# Engineering an antibody Fv against a Spo0A domain protein

The target is the sporulation initiation factor Spo0A C-terminal domain-containing protein from *Hornefia*.

Target sequence: MNQKRNSMLYCEIGRHVRELGIHSSMTGYLYLCDCCLLIRENMNLLYQIQKGLYVMVGEINNVSPCNVEKCVRKAIAAAWQKDPDRMKDRLRAYFPEEITRRPTATEVLSYVIWRINVENPEAF

Starting Fv, with each chain numbered sequentially: VH: EVQLVQSGAEVKKPGSSVKVSCKASGYTISSQPIHWVRQAPGQGLEWIGEILDVFGILNYNQKFKDRATLTVDKSTSTAYMELSSLRSEDTAVYYCARANLGEDNGNPLDIWGQGTLVTVSS VL: DIQMTQSPSSVSASVGDRVTITCKASQGINNFLAWYQQKPGKSPKLLIYAAGTLQSGVPSRFSDSGSGTDFTLTISSLQPEDFATYFCQQRSINTVTFGGGTKVEIK

Predicted complex (target, then binder):
């Protein structure tokens, strides 16, 4: 994981996460970026967020999956509370329906992965 | 209102192929998983596979991996299941079903098509 | 591969009866179990998902319980519209498996 955190892909993931208004000082920012790296390696992790994805992120960061979930949820909530219009405007590019409530982690992750795939279909 | 409407019944000879269509309305077909499930007469439900088109995810039951092909045509909002090398035991009702991709809900099959009877007879 | 063994294969019951259906996984699964109802000639209908969440419009007489390998669907007071076949379903990361089904019949 540390090697992959130094990749150009990781930088692009970070940029899209920050564009949603999620601040890089929050622990949930780090976990969201790790989630995206793992999903890019195995897209099926979108089907098992808490029992698969958050377990893997927890192992990498030496924290519980519950702690991963909590930190991710709080990071999304903080960004939504500060500037919901920023988050809505970004998410509108992918979601046909307008998001009128705080997005879920699945929605945030799906959006970021979609942006990465569209902008960098072959990351090398 | 979300709906899945399938193509009509088909009668096929052994060794041939069938392609069942599933037209979605009320949502964007490529952004949610579509599953295919069959039910032989008097039998239970058997999962064939799933496709999540936007991310290129294709998962097949290993029993069907060599004979089944799942696709999505975004422009017509239609999913397809093609099954080749048909045998008499492939006689069944074939269903498409939408899963709602969600955070730790197990992605249940919340919307089902009406089913398509495929009969394979010599 | 995870096998889902459903029992009983059929049950005869009267209106007002409490009906219990069990589903057993061949190895531990997460709490991503779903239950479906199917009436003759109809498509399956989702009842319960995520081990305990009722789908919208499903009566409260339906409930489930269990964890690990053993799961149970309960109909607390059987109604005439509940005579149907019931299926459990599990999902792993890349595979879906259904139980064999339980037919609930009028007696």

All structures and binding outcomes here are computed predictions, not measurements.

## Trial 1

Engineered into the starting design, H:Ile57→Tyr + L:Asn30→Tyr greatly loosens predicted binding. (H: and L: mark the Fv's heavy and light chains; target residues have no prefix.) Originally, H:Ile57 rests against Met43 and Tyr47, and L:Asn30 against Lys51. The edited Fv cannot be placed reliably, so no new contacts explain the loss. The starting Fv remains the working design.

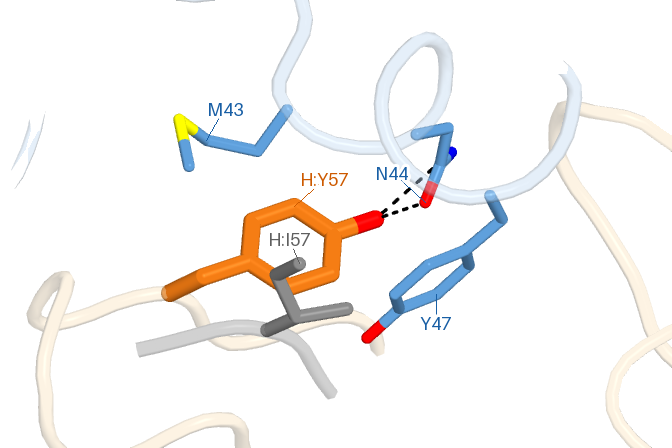
H:Ile57→Tyr near Met43, Asn44 and Tyr47, with the old side chain gray, the new one orange and target residues blue. Throughout, dashed lines are the polar contacts of just the one model drawn; the discussion ignores those that don't recur across predictions.

## Trial 2

Given H:Ser31→Lys, predicted binding rises. In CDR-H1, serine only grazes Tyr94, whereas lysine lies against it and hydrogen-bonds to its backbone. The longer side chain probably supplies both a packing surface and the reach to a carbonyl oxygen. The edit is kept.

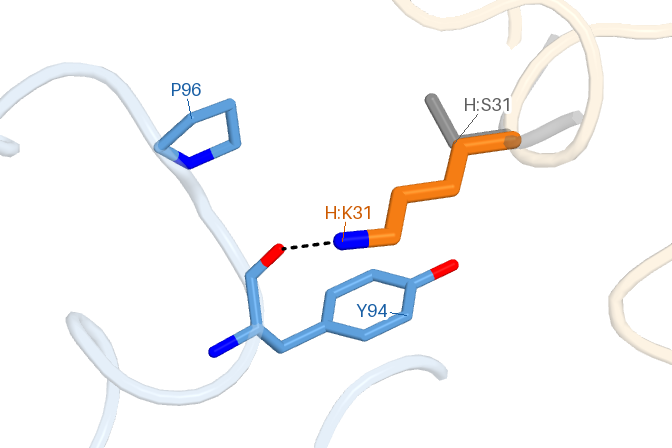
H:Ser31→Lys with Tyr94 and Pro96.

## Trial 3

CDR-L3 receives L:Ser92→Tyr + L:Ile93→Leu, and the predicted outcome is a steep decline. Like serine, L:Tyr92 hardly reaches Gln48. L:Leu93 retains contact with Leu45 and hydrogen-bonds through its backbone to Asn44 and Gln48, but stops packing against Asn44. Meanwhile H:Lys31 loses Tyr94 and H:Pro33 loses Tyr47, suggesting a shift that costs more than its new contacts repay. Neither edit is kept.

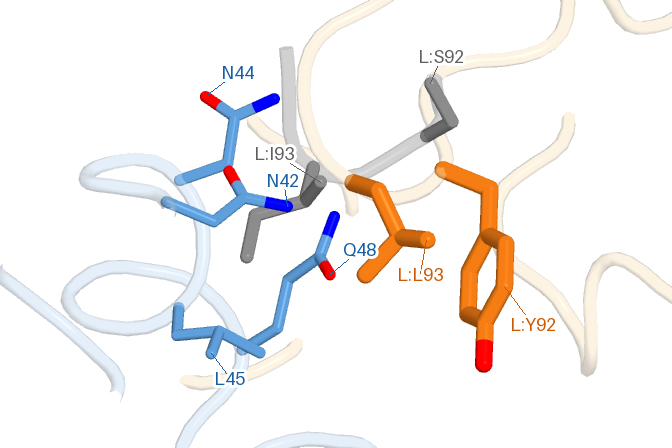
L:Ser92→Tyr + L:Ile93→Leu near Asn44, Leu45 and Gln48, with the old binder overlaid on the new pose.

## Trial 4

The H:Ile34→Val + H:Asn105→Asp mutant is predicted to be affinity-enhancing. Neither original residue contacts the target steadily, nor does H:Val34. In CDR-H3, however, H:Asp105 settles against a target loop and hydrogen-bonds to the backbone of Ile49, Gln50 and Lys51, while H:Asn107 gains a bond to the Tyr47 backbone. A carboxylate suits a run of backbone NH groups, which plausibly explains the gain, although neither edit is tested alone. Both join the working design.

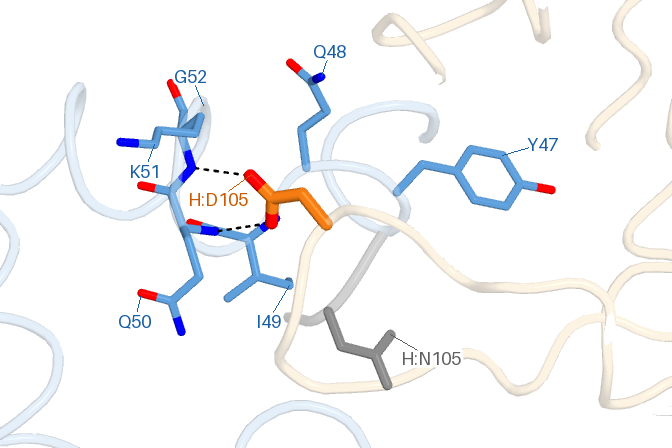
H:Asn105→Asp beside Tyr47 through Gly52, with the old binder overlaid on the new pose.

## Trial 5

For H:Val54→Trp, the computed consequence for complex formation is a large loss. In CDR-H2, tryptophan presses against Tyr94 and Trp114, which valine only brushes, but H:Leu101 loses contact with Thr106. The bulky ring may gain local packing at the expense of fit elsewhere. Valine stays.

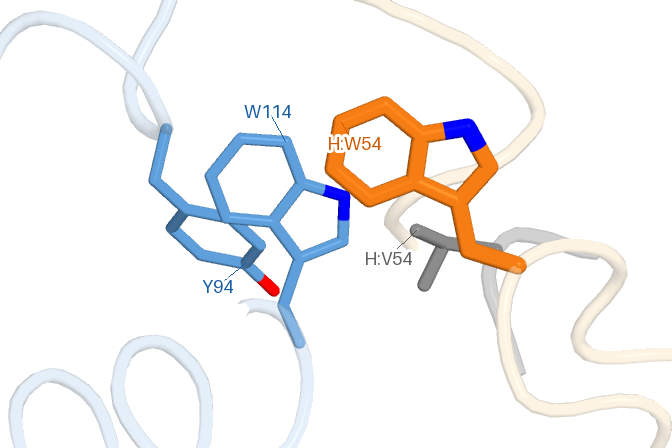
H:Val54→Trp with Tyr94 and Trp114.

## Trial 6

Introducing H:Glu50→Phe + L:Arg91→Met sharply weakens modelled binding. Both charged residues originally flank Tyr47. Hydrophobic replacements may disturb its polar surroundings, but there is no dependable model of the new complex to show this. Both edits are discarded.

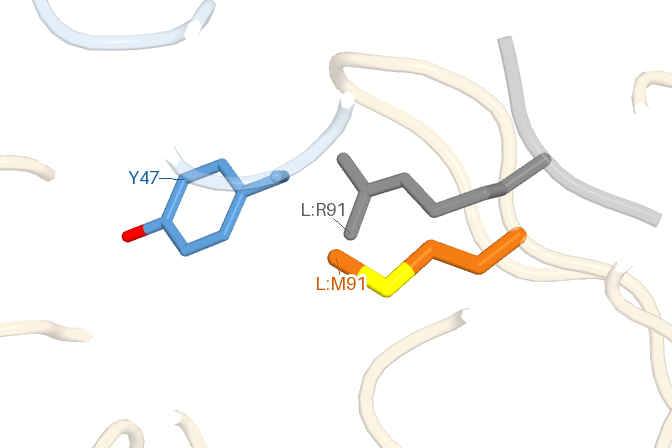
L:Arg91→Met with Tyr47.

## Trial 7

With H:Leu52→Thr, predicted binding drops. This CDR-H2 leucine makes only marginal contact with Tyr47, while threonine hydrogen-bonds to it. Yet H:Leu101 again parts from Thr106, so leucine may matter more for supporting the binding loops than for direct contact. It is retained.

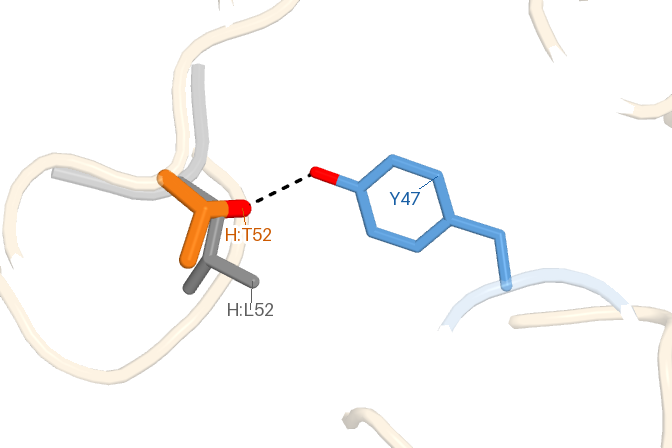
H:Leu52→Thr with Tyr47.

## Trial 8

The edit is H:Leu52→Ala, and the predicted result is a severe decline. Alanine also just skims Tyr47, and despite gains elsewhere, the contact between H:Leu101 and Thr106 disappears. Alanine removes more side chain than threonine and costs more, consistent with a supporting role for leucine. The working design is unchanged.

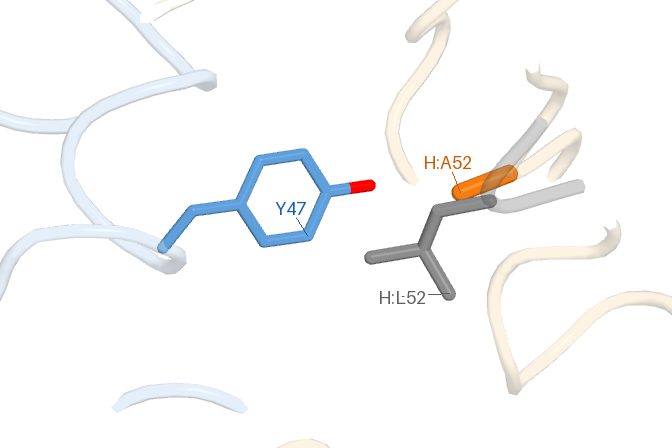
H:Leu52→Ala with Tyr47.

## Trial 9

Prediction classes H:Val34→Met + H:Val54→Leu + H:Glu103→Pro as affinity-reducing. H:Met34 makes no lasting target contact, and H:Leu54 packs against Tyr94 and Trp114. Proline loses glutamate's hydrogen bond to the Ala105 backbone, and H:Leu101 loses Thr106. Either the added bulk at H:54 or the missing bond could contribute, but the effects cannot be separated. None is carried forward.

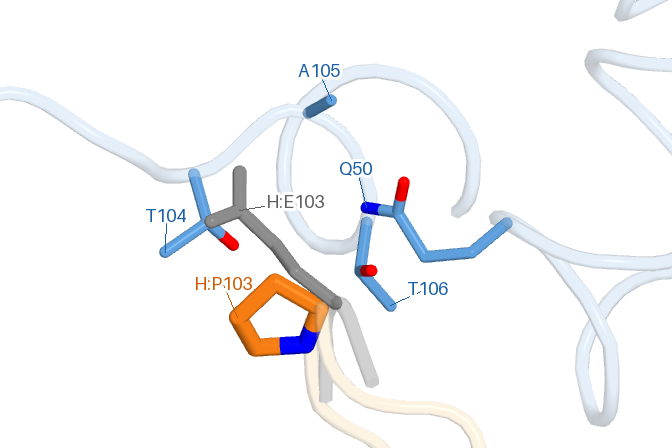
H:Glu103→Pro with Gln50, Thr104, Ala105 and Thr106.

## Trial 10

Built into the working design, H:Leu52→Tyr + H:Asp105→Asn greatly loosens predicted binding. Tyrosine adds packing against Tyr47, but asparagine lets go of the loop from Gln48 to Lys51, and H:Asn107 loses its bond to Tyr47. This reversal of the contacts gained in trial 4 supports a role for the carboxylate, though tyrosine may also be harmful. Both edits are dropped.

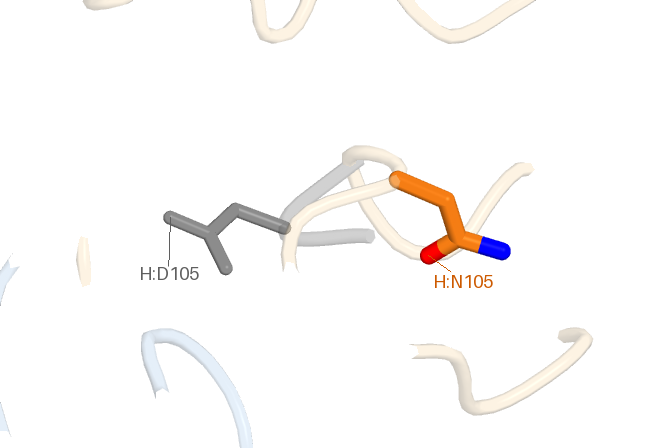
H:Asp105→Asn, with the old binder overlaid on the new pose and no target residue near enough to draw.

## Trial 11

Given H:Pro33→Asn, computed binding stays about level. Asparagine preserves the CDR-H1 packing against Tyr47 and adds a hydrogen bond. Contacts in CDR-H3 reshuffle, with H:Asp105 losing its hold on Gln48 and Ile49, so gains and losses may cancel. Proline stays.

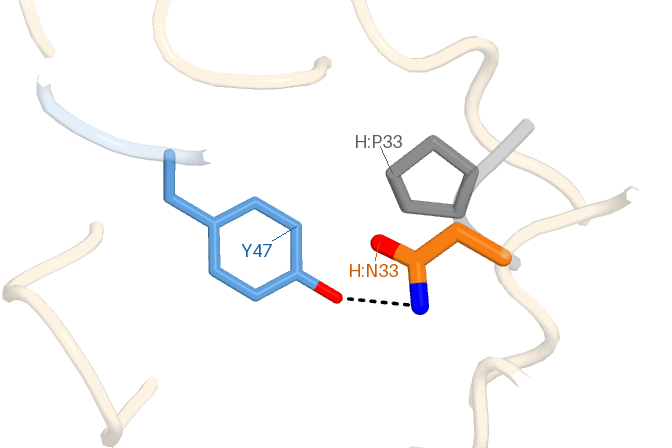
H:Pro33→Asn with Tyr47.

## Trial 12

The light chain receives L:Ile93→Ser, and the predicted outcome is a large decline. Isoleucine covers Asn44, Leu45 and Gln48, whereas serine scarcely meets Gln48. H:Leu101 and H:Asn107 lose contacts too. This patch appears to need more hydrophobic surface than serine offers, and isoleucine is retained.

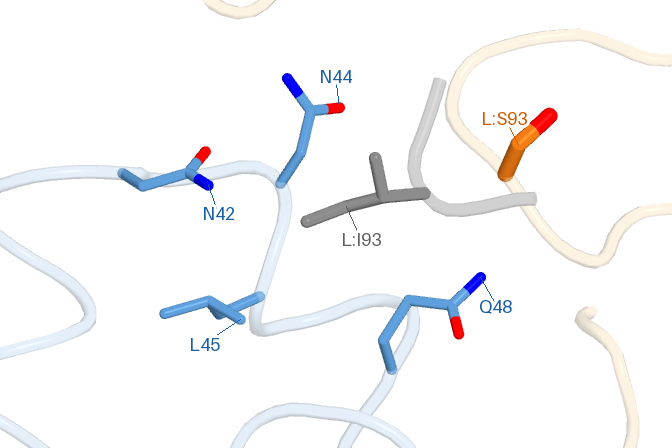
L:Ile93→Ser with Asn42, Asn44, Leu45 and Gln48.

## Trial 13

The L:Phe32→Ser + L:Arg91→Asp + L:Ile93→Val mutant is predicted to be strongly affinity-reducing. L:32 gives up Gln50 and Lys51, L:91 gives up Tyr47, and L:93 keeps only Gln48. All three side chains shrink, so lost packing is a likely cause, perhaps compounded by the charge reversal. The edits are set aside.

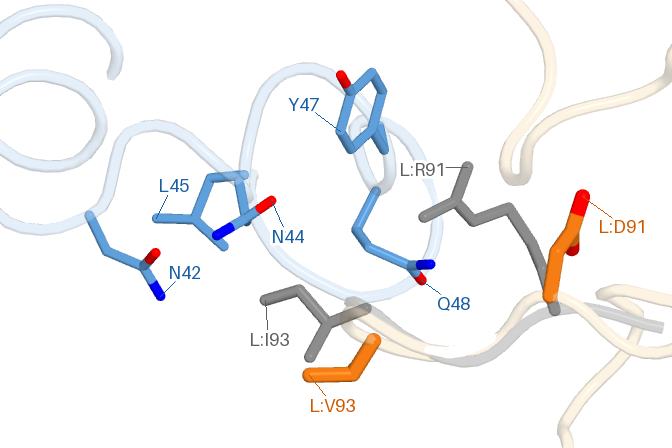
L:Arg91→Asp + L:Ile93→Val with Asn44, Leu45, Tyr47 and Gln48.

## Trial 14

For H:Leu52→Val + H:Asp105→Gln + L:Arg91→Tyr, the modelled consequence is a large loss of binding. The edits replace the aspartate that grips the target loop and two neighbours of Tyr47. The new complex is too uncertain to reveal which matters most, and the working design stands.

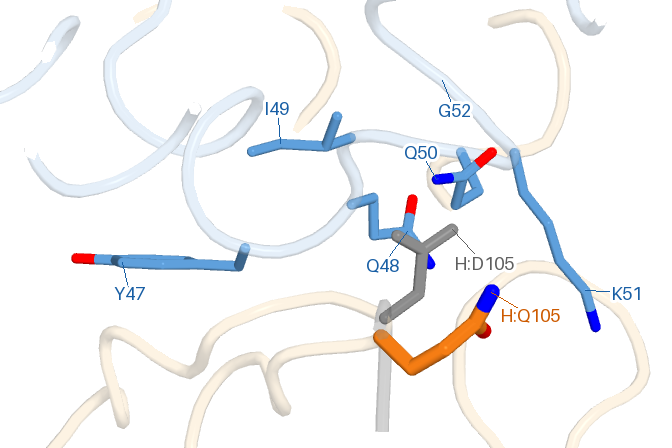
H:Asp105→Gln beside Tyr47 through Gly52.

## Trial 15

Engineered into CDR-H3, H:Gly102→Ser + H:Glu103→Asp + H:Leu109→Ile tightens predicted binding. Serine forfeits glycine's backbone hydrogen bond to Thr106. H:Asp103 keeps glutamate's bonds to Gln50 and Ala105, packs against Ala105 instead of Thr104, and adds bonds to the backbone and side chain of Thr106. H:109 has no steady target contact before or after. The shorter acid may fit the exposed NH groups at the start of this helix better, though its contribution is not isolated. All three edits are kept.

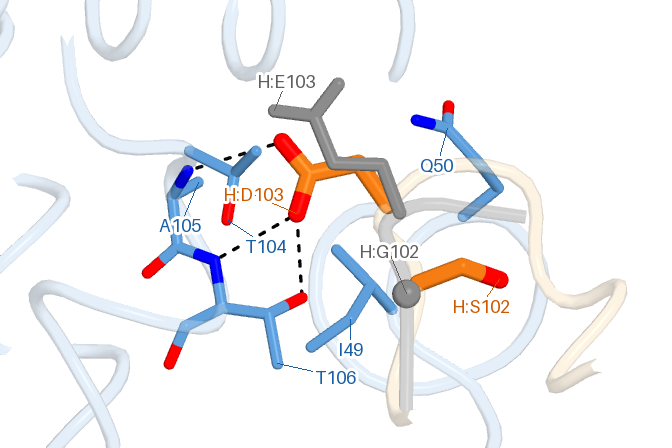
H:Gly102→Ser + H:Glu103→Asp with Ile49, Gln50 and Thr104 through Thr106.

## Trial 16

With H:Lys31→Arg + H:Glu50→Asn + H:Leu101→Met, predicted binding falls steeply. Arginine reproduces lysine's contacts with Tyr94. However, H:Asn50 has little of glutamate's contact with Tyr47, and H:Met101 keeps Leu46 and Thr106 but loses Tyr47, as does L:Arg91. A looser enclosure around that ring is a plausible cause. The edits are rejected.

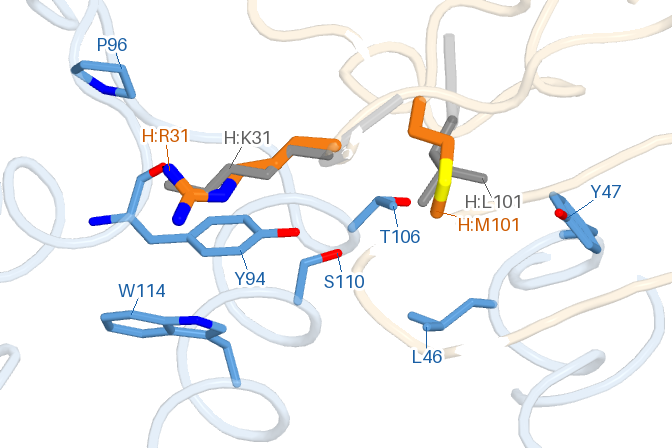
H:Lys31→Arg + H:Leu101→Met with Leu46, Tyr47, Tyr94 and Thr106.

## Trial 17

The edit is H:Lys31→Leu, and the predicted outcome is essentially no change. Leucine still lies against Tyr94 but cannot make lysine's hydrogen bond. Packing may therefore account for more of the gain in trial 2 than the bond does. Lysine stays.

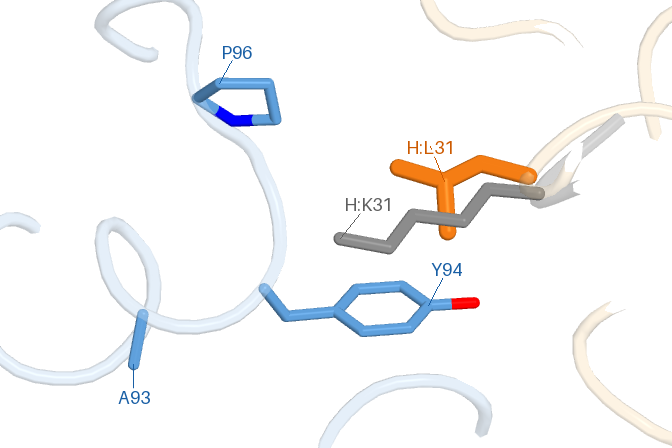
H:Lys31→Leu with Ala93, Tyr94 and Pro96.

## The resulting design

The best design comes from trial 15 and is predicted to bind far better than the starting Fv. It carries H:Ser31→Lys + H:Ile34→Val + H:Gly102→Ser + H:Glu103→Asp + H:Asn105→Asp + H:Leu109→Ile.

Final sequence: VH: EVQLVQSGAEVKKPGSSVKVSCKASGYTISKQPVHWVRQAPGQGLEWIGEILDVFGILNYNQKFKDRATLTVDKSTSTAYMELSSLRSEDTAVYYCARANLSDDDGNPIDIWGQGTLVTVSS VL: DIQMTQSPSSVSASVGDRVTITCKASQGINNFLAWYQQKPGKSPKLLIYAAGTLQSGVPSRFSDSGSGTDFTLTISSLQPEDFATYFCQQRSINTVTFGGGTKVEIK

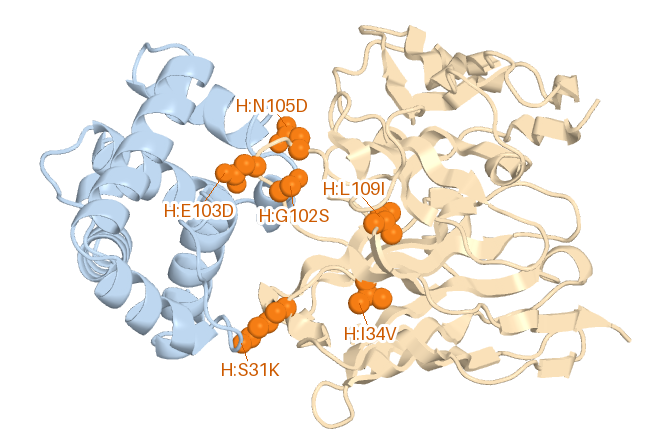
The final complex, with the target pale blue, the binder pale orange and side chains that differ from the start as orange spheres.

## What the target wants from a binder

The predictions favor enclosing Tyr47 with a mix of nonpolar side chains (H:Pro33, H:Ile57, H:Leu101) and polar ones (H:Glu50, H:Asn107, L:Arg91). They also favor aspartates facing exposed backbone, H:Asp105 at Ile49 through Lys51 and H:Asp103 at Ala105 and Thr106, although both arrive alongside other edits.

Around this core, the models prefer a side chain long enough to reach Tyr94 at H:31, either lysine or leucine, and isoleucine at L:93 against Asn44, Leu45 and Gln48. H:Phe55, never edited, covers the hydrophobic patch of Met43, Leu46, Ile113 and Trp114.

The predictions disfavor shrinking H:Leu52 or L:Ile93, enlarging H:Val54, and stripping contacts from Tyr47. Every variant seen to separate H:Leu101 from Thr106 has weaker predicted binding, so an added contact is best judged by what it does to the rest of the interface.